The starting design was a 76-residue minibinder set against a CheW-like domain-containing protein from a Porticoccaceae bacterium.

Target sequence: MSLFFLDQQESIETIDCLAVNIGQSQLLVPMPAVAEIILNQAPEQGDQLPPWVAGWIPWRHLNIPLIDFGALQSGGAASDFGASTRILVLNSFGEGHSHHYYAIMTRGFPHTLRVEADCEMTTQSATENGNCIKIDLQVDSEKLLLPDFSQIETYLKEIPLYY

Starting design: MKYTLEDLKNAPGYEELKKKIEEAKNDPKLRVRYVVEFLKKEFGVSSRQAFKASFVALSYSDVDKILSIALKILNQ

Computed backbone of the complex, before any changes:
Amino acid sequence: MSLFFLDQQESIETIDCLAVNIGQSQLLVPMPAVAEIILNQAPEQGDQLPPWVAGWIPWRHLNIPLIDFGALQSGGAASDFGASTRILVLNSFGEGHSHHYYAIMTRGFPHTLRVEADCEMTTQSATENGNCIKIDLQVDSEKLLLPDFSQIETYLKEIPLYY
Amino acid sequence: MKYTLEDLKNAPGYEELKKKIEEAKNDPKLRVRYVVEFLKKEFGVSSRQAFKASFVALSYSDVDKILSIALKILNQ
């Protein structure tokens, strides 16, 4: 006989995530990938940066690349951001490149979501959702896109070191 | 708990996991379940931590990469 069976009251596992508006879509970013949300700031321009890199921003005594994710996703047009822009700093999980942190611009402040193990998920073709998107998710009333972090890591290899 | 990727690849359930992940390439929910079960069974990871690591690893397709990323999350 054991009181330990009392833990069976709630069996659905969850993970905390951010819903991130990048203009053309809403991304679902798991909290383990999130380093910090900071106020907007003008990036420092750099030599030979890919067009989807807005520049460099100072963060925790580092200079990290600021990514225009919408431009990366669409393969072309620059994203349009306004006064409510925030900067989301992310961990890079990849190996074999020198950028352990990067940032993306967001429309407004990301909001928290708790994602349950039984949420509806579908793998979509890359051409339907654009570059660097892996999975469509439905969380409550929101359709969200889980980034393809592996593909993002491949693009990070194209970014030179900061001086 | 300090496991390496090689420890995971040498686990008895690794080859079965490889097959299951390939069969579930278009079913992300099932891939999460398989990775969770593997981490719990072979390495005693709690359900909560196994789900967290497996969910982040969803962004990867190769089983060795999935496990490498899951390890990084578990060690945060």

All structures and binding outcomes described here were predicted by computation, and none was measured. The binder's fourth helix laid Phe51, Phe55, Val56 and Leu58 across a largely nonpolar target surface that included Ile15, Pro30, Met121 and Ile135. Its third helix reached target Asp118 and Met121, the loop after the fourth helix met target Phe149 and Glu153, and the fifth helix ran past target Phe93. Each mutant was built on the running best, initially this design, and compared with it.

The mutation S59A removed a fourth-helix hydroxyl from a serine that hydrogen-bonded to the backbone of target Pro147 and lay against Phe149. The mutant came out far behind in the prediction. It could not be placed reliably on the target, so loss of that bond was only a possible cause.

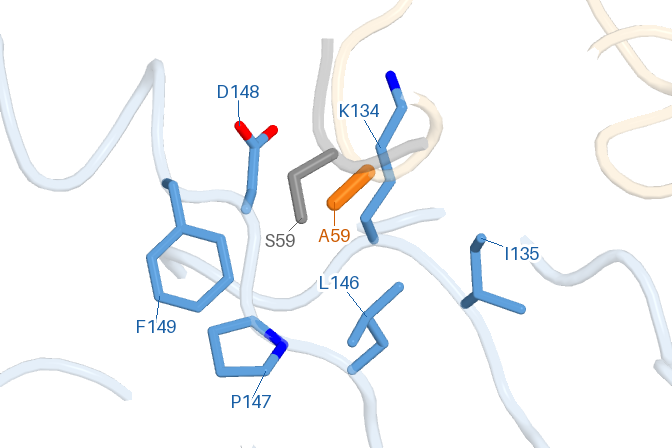
S59A beside target Pro147 and Phe149, with the old side chain in gray, the new one in orange and target residues in blue. Only one of the repeated predictions is pictured each time, with dashes for its possible hydrogen bonds; the text goes by what most predictions agree on, which may be fewer bonds.

R48H, F51M and S59N were combined in the fourth helix. Binder Arg48 had grazed target Glu13, binder Phe51 had covered target Glu13, Thr14, Ile15 and Ala117, and binder Ser59 had bonded to target Pro147. This mutant was predicted to bind more weakly. Its Met51 kept the same partners, His48 skimmed target Thr14, and Asn59 bonded to the backbone of target Phe149, which lost its contact with binder Tyr60. No single mutation could be blamed.

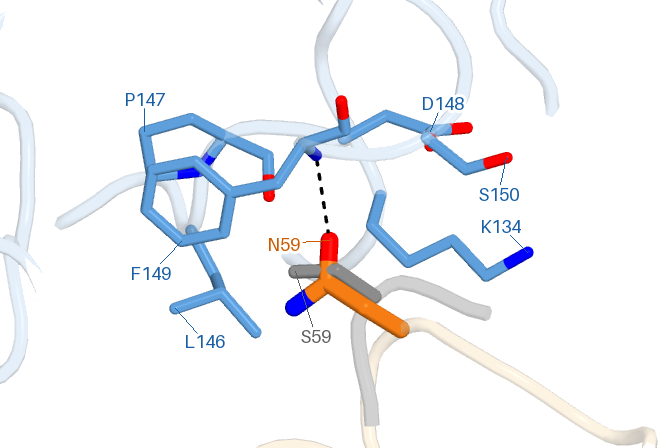
S59N near target Pro147, Phe149 and Ser150.

K65E reversed the charge of a fifth-helix lysine that formed a salt bridge with target Glu153. The mutant was superior by the score and became the running best. The glutamate only brushed target Ser150, and the contacts did not explain why giving up a salt bridge helped.

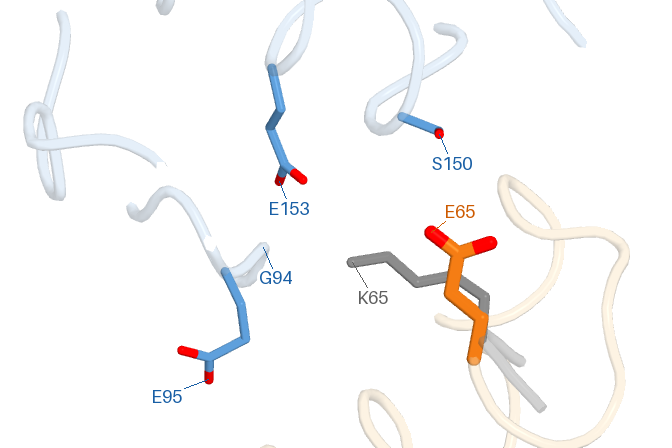
K65E near target Ser150 and Glu153.

Farther along the fifth helix, K72I replaced a lysine that rested on target Phe93, hydrogen-bonded to its backbone and paired with Glu95. The change was expected to reduce affinity sharply. Isoleucine kept only the packing on Phe93, suggesting that this site needed a polar end group as well as a hydrocarbon stem.

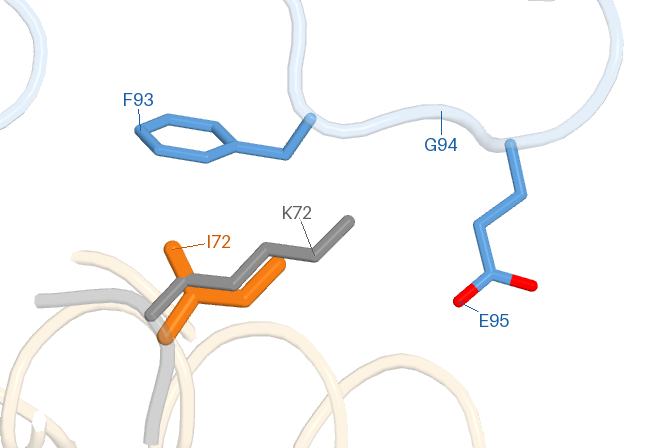
K72I beside target Phe93, Gly94 and Glu95.

F55L altered the middle of the fourth helix, where the phenyl ring sat among target Ile15, Leu28, Pro30, Val115, Met121 and Leu137. The mutant was inferior by the score. Leucine reached only Ile15 and Pro30, and was probably too small to fill this hydrophobic pocket.

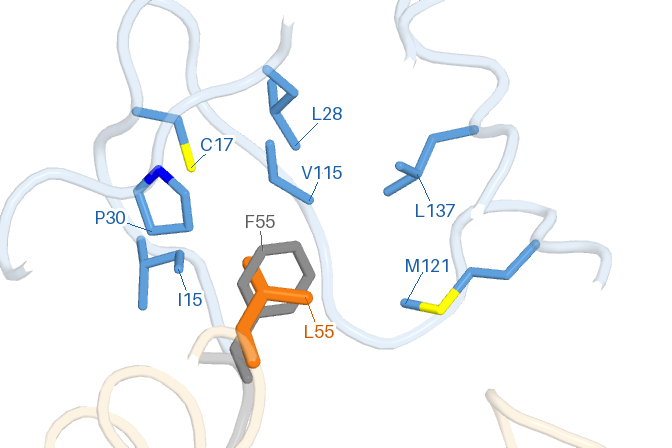
F55L among target Ile15, Leu28, Pro30, Val115 and Met121.

In the loop after the fourth helix, Y60K replaced a tyrosine that lay against target Phe149 and Ser150 and hydrogen-bonded to Glu153. Binding was predicted to be much weaker, and no dependable arrangement of the complex emerged. Although lysine could in principle pair with Glu153, it likely could not replace the ring's broad packing surface.

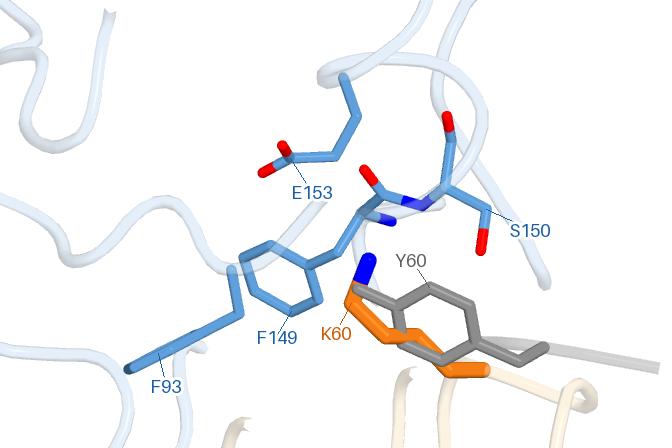
Y60K near target Phe93, Phe149, Ser150 and Glu153.

V32I added a methylene group to a third-helix valine that had no lasting contact with the target. The mutant came out far ahead in the prediction and became the running best, retaining K65E. Binder Ile32 now reached target Met121, which binder Lys29 no longer touched, and binder Val56 gained contact with target Phe93. The longer side chain plausibly extended the hydrophobic interface.

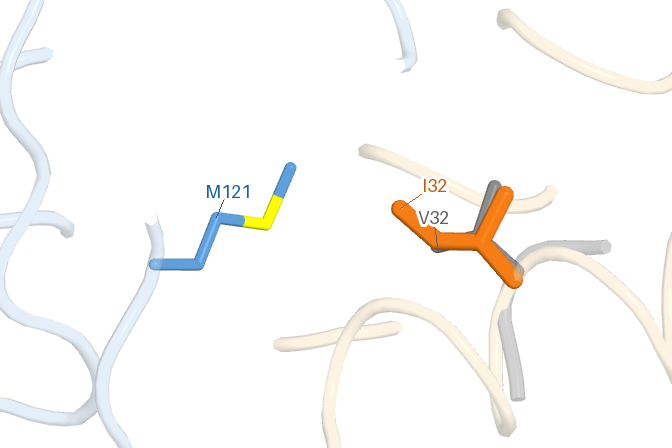
V32I beside target Met121.

F55R put a charged side chain in place of the ring enclosed by target Leu28, Val115, Leu137 and their nonpolar neighbors. The mutant was far inferior by the score, and its position on the target was uncertain. Burying a guanidinium group among hydrocarbons would probably cost it its water with little in return.

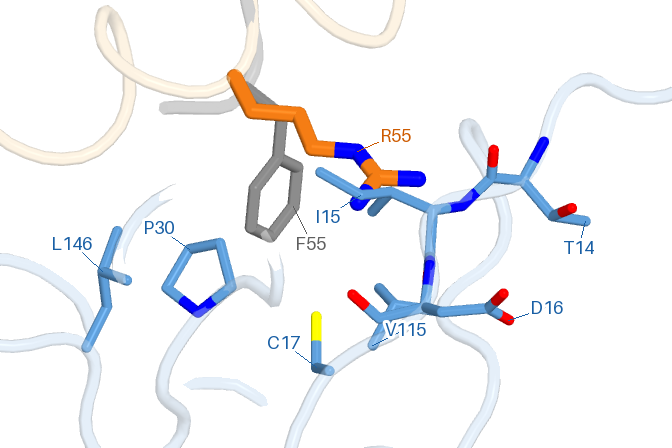
F55R laid onto the earlier design's pose, near target Ile15, Pro30, Val115 and Leu146.

F55L was then tried with binder Ile32 present, the phenylalanine still having occupied the same pocket. This mutant was predicted to bind much more weakly. Leucine touched target Ile15, Pro30 and Leu146 but missed Leu28, Val115, Met121 and Leu137. In both F55L mutants, binder Ser59 also lost its bond to target Pro147, hinting that an underfilled pocket disturbed the seating of the helix.

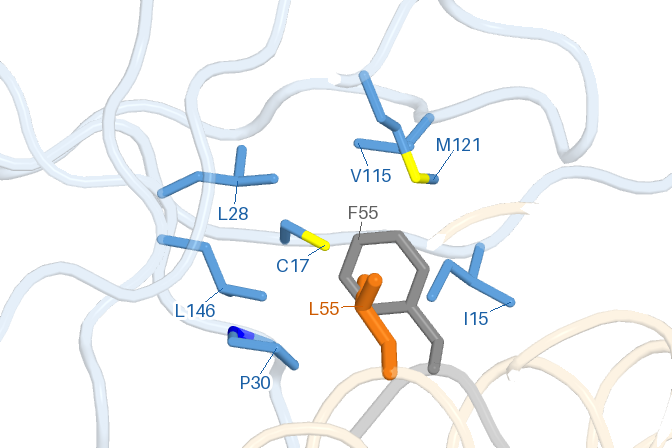
F55L among target Ile15, Pro30, Met121 and Leu146.

K72L exchanged the lysine that engaged target Phe93 and Glu95 for leucine. The mutant fell far behind in the prediction, with no trustworthy binding mode. Like isoleucine, leucine has neither a charge nor a side-chain hydrogen-bond donor, which may account for the similar result.

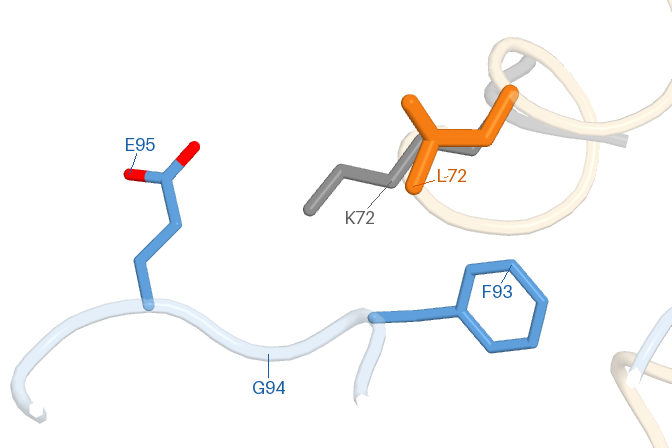
K72L beside target Phe93, Gly94 and Glu95.

I73V shortened a fifth-helix residue that leaned on target Pro32 and Phe93. Predicted affinity was essentially unchanged, and the mutation was not kept. Valine maintained both contacts, so the extra carbon appeared dispensable.

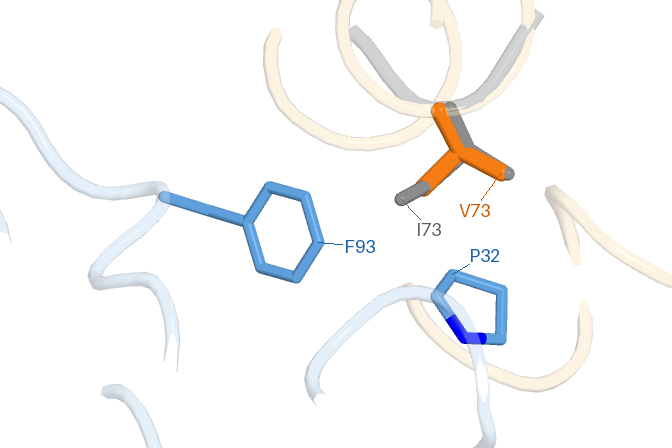
I73V beside target Pro32 and Phe93.

S61T added a methyl group to a loop serine that hydrogen-bonded to target Lys134. The mutation was expected to reduce affinity. Threonine preserved the bond, while binder Leu58 traded contact with target Ile135 for Met121. The branched side chain may have shifted nearby packing, although the contacts gave no clear cause.

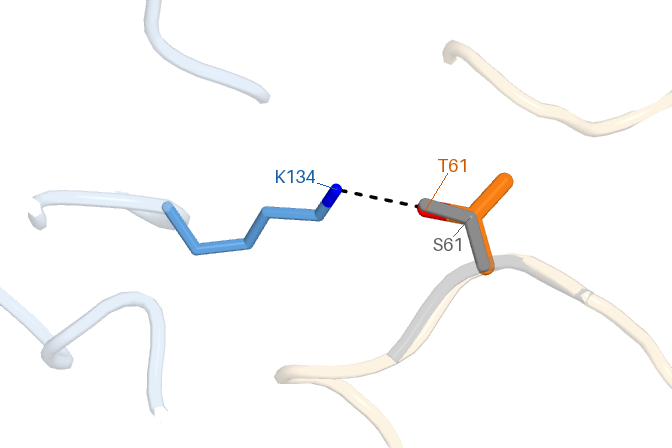
S61T beside target Lys134.

R48Q, S59A and D62S were introduced together. Binder Arg48 had only grazed target Glu13, binder Ser59 had engaged target Pro147 and Phe149, and Asp62 in the binder's loop had no stable target partner. The mutant was predicted to bind more tightly and became the running best. Its Gln48 lay against target Glu13 and hydrogen-bonded to the Thr14 backbone, while its Ala59 nestled against target Leu146 and Phe149, making a main-chain hydrogen bond with the latter. Binder Arg33 gained a salt bridge to target Glu13, and binder Tyr60 added contacts with target Phe93 and Lys134. Since S59A alone had fared badly in the starting design, its effect apparently depended on other residues, and the gain could not be assigned to any one mutation.

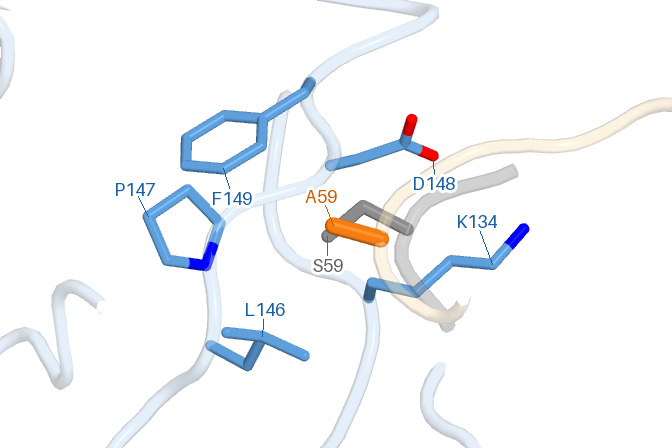
S59A near target Leu146, Pro147 and Phe149.

R33S, L58I and K72F spanned three binder helices. The arginine had paired with target Glu13, the leucine had touched target Ile135, and the lysine had engaged target Phe93 and Glu95. The combination was far inferior by the score. Binder Ser33 held no persistent contact, Ile58 merely skimmed the target, and Phe72 lay on target Phe93 without polar bonds. The result matched the other nonpolar replacements of binder Lys72, though all three mutations may have contributed.

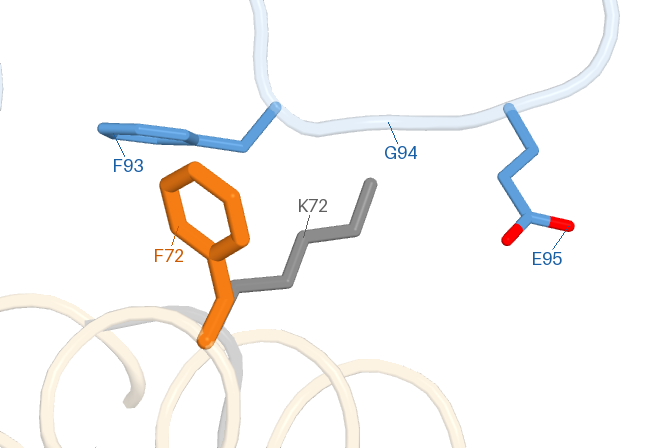
K72F beside target Phe93, Gly94 and Glu95.

K72R substituted another basic residue for the lysine bonded to target Phe93 and Glu95. The mutant came out about level in the prediction and was not carried forward. Arginine kept the packing and backbone hydrogen bond at Phe93 but lacked the salt bridge. That hydrogen bond, or positive charge in general, therefore seemed more important than direct pairing with Glu95.

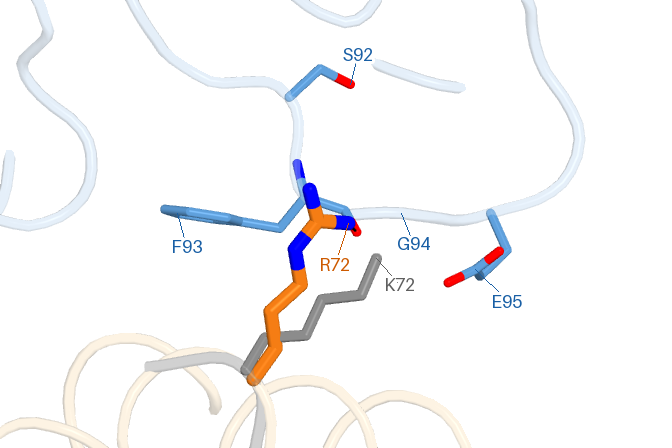
K72R near target Ser92, Phe93 and Glu95.

I69Q placed an amide where a fifth-helix isoleucine rested on target Phe93. It was expected to reduce affinity greatly. Glutamine still touched the ring, but binder Val56 no longer did, and binder Lys52 and Arg33 lost their respective contacts with target Pro32 and Glu13. A polar residue probably loosened the hydrophobic cluster around target Phe93.

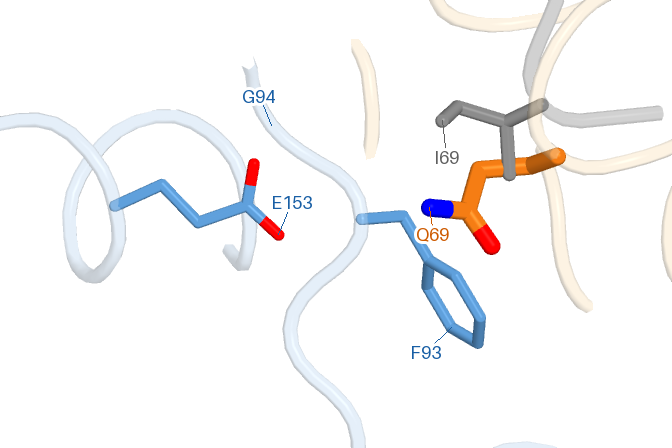
I69Q near target Phe93, Gly94 and Glu153.

I32L moved the branch point of the third-helix side chain that met target Met121. The mutant was comparable by the score, and the running best stayed as it was. Leucine made only glancing contact with Met121, suggesting that the earlier advantage over valine owed more to size than to an exact fit.

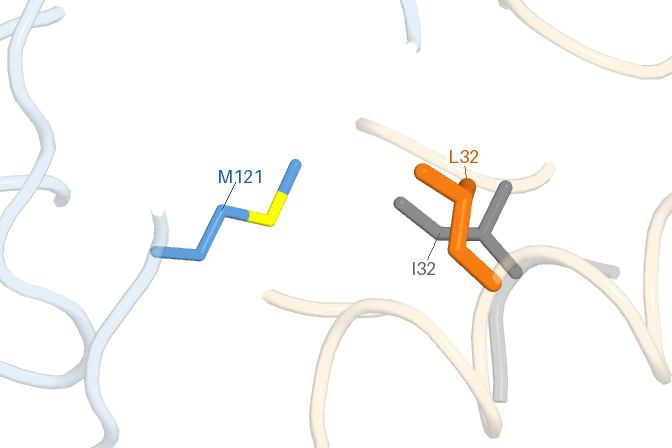
I32L beside target Met121.

F51Y, F55L and Q76L were made together. Binder Phe51 had covered target Glu13 through Ile15 and Ala117, binder Phe55 had filled the hydrophobic pocket, and the binder's terminal Gln76 had hydrogen-bonded to the backbone of target Pro32. The mutant was predicted to bind far more weakly. Its Tyr51 lost target Thr14, its Leu55 reached only target Ile15 and Pro30, and its Leu76 had no consistent partner. F55L had been unfavorable alone and likely contributed, while the other two mutations were not isolated.

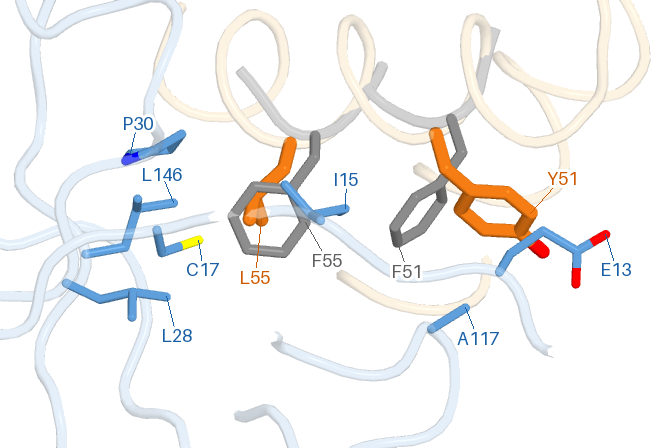
F55L and F51Y near target Glu13, Ile15, Pro30 and Ala117.

The best design overall carried V32I, R48Q, S59A, D62S and K65E. It came out far ahead of the starting design in the prediction, with a confidently modelled interface in which binder Glu65 hydrogen-bonded to target Ser150.

Final design: MKYTLEDLKNAPGYEELKKKIEEAKNDPKLRIRYVVEFLKKEFGVSSQQAFKASFVALAYSSVDEILSIALKILNQ

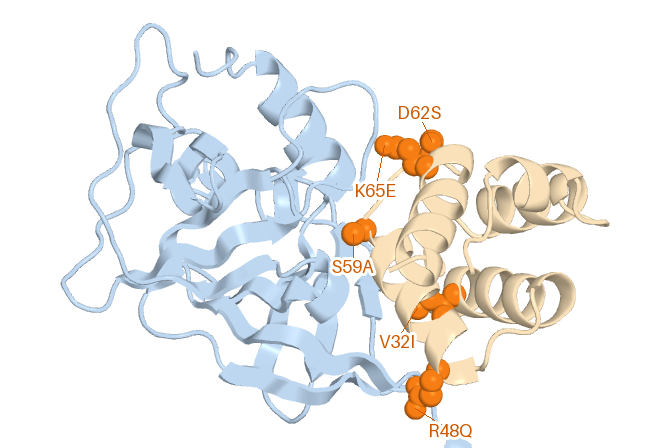
The whole final complex, with the target in pale blue, the binder in pale orange and side chains that differ from the start as orange spheres.

For this target, the predictions favored a hydrophobic center bordered by hydrogen bonds, many of them to the target's backbone. Binder position 55 was best served by phenylalanine filling the pocket around target Leu28, Val115 and Leu137, and position 60 by tyrosine against target Phe149. Nonpolar side chains suited the binder's flanks: isoleucine or leucine at 32 near target Met121, and isoleucine at 69 with isoleucine or valine at 73 against target Phe93. Binder position 72 called for lysine or arginine, able to donate a hydrogen bond to the backbone of that phenylalanine. Elsewhere on the binder, the predictions preferred glutamate to lysine at 65 and serine to threonine at 61, and supported Gln48, Ala59 and Ser62 only as a set. They argued against a smaller or charged residue at 55, lysine at 60, a polar amide at 69 and a nonpolar residue at 72.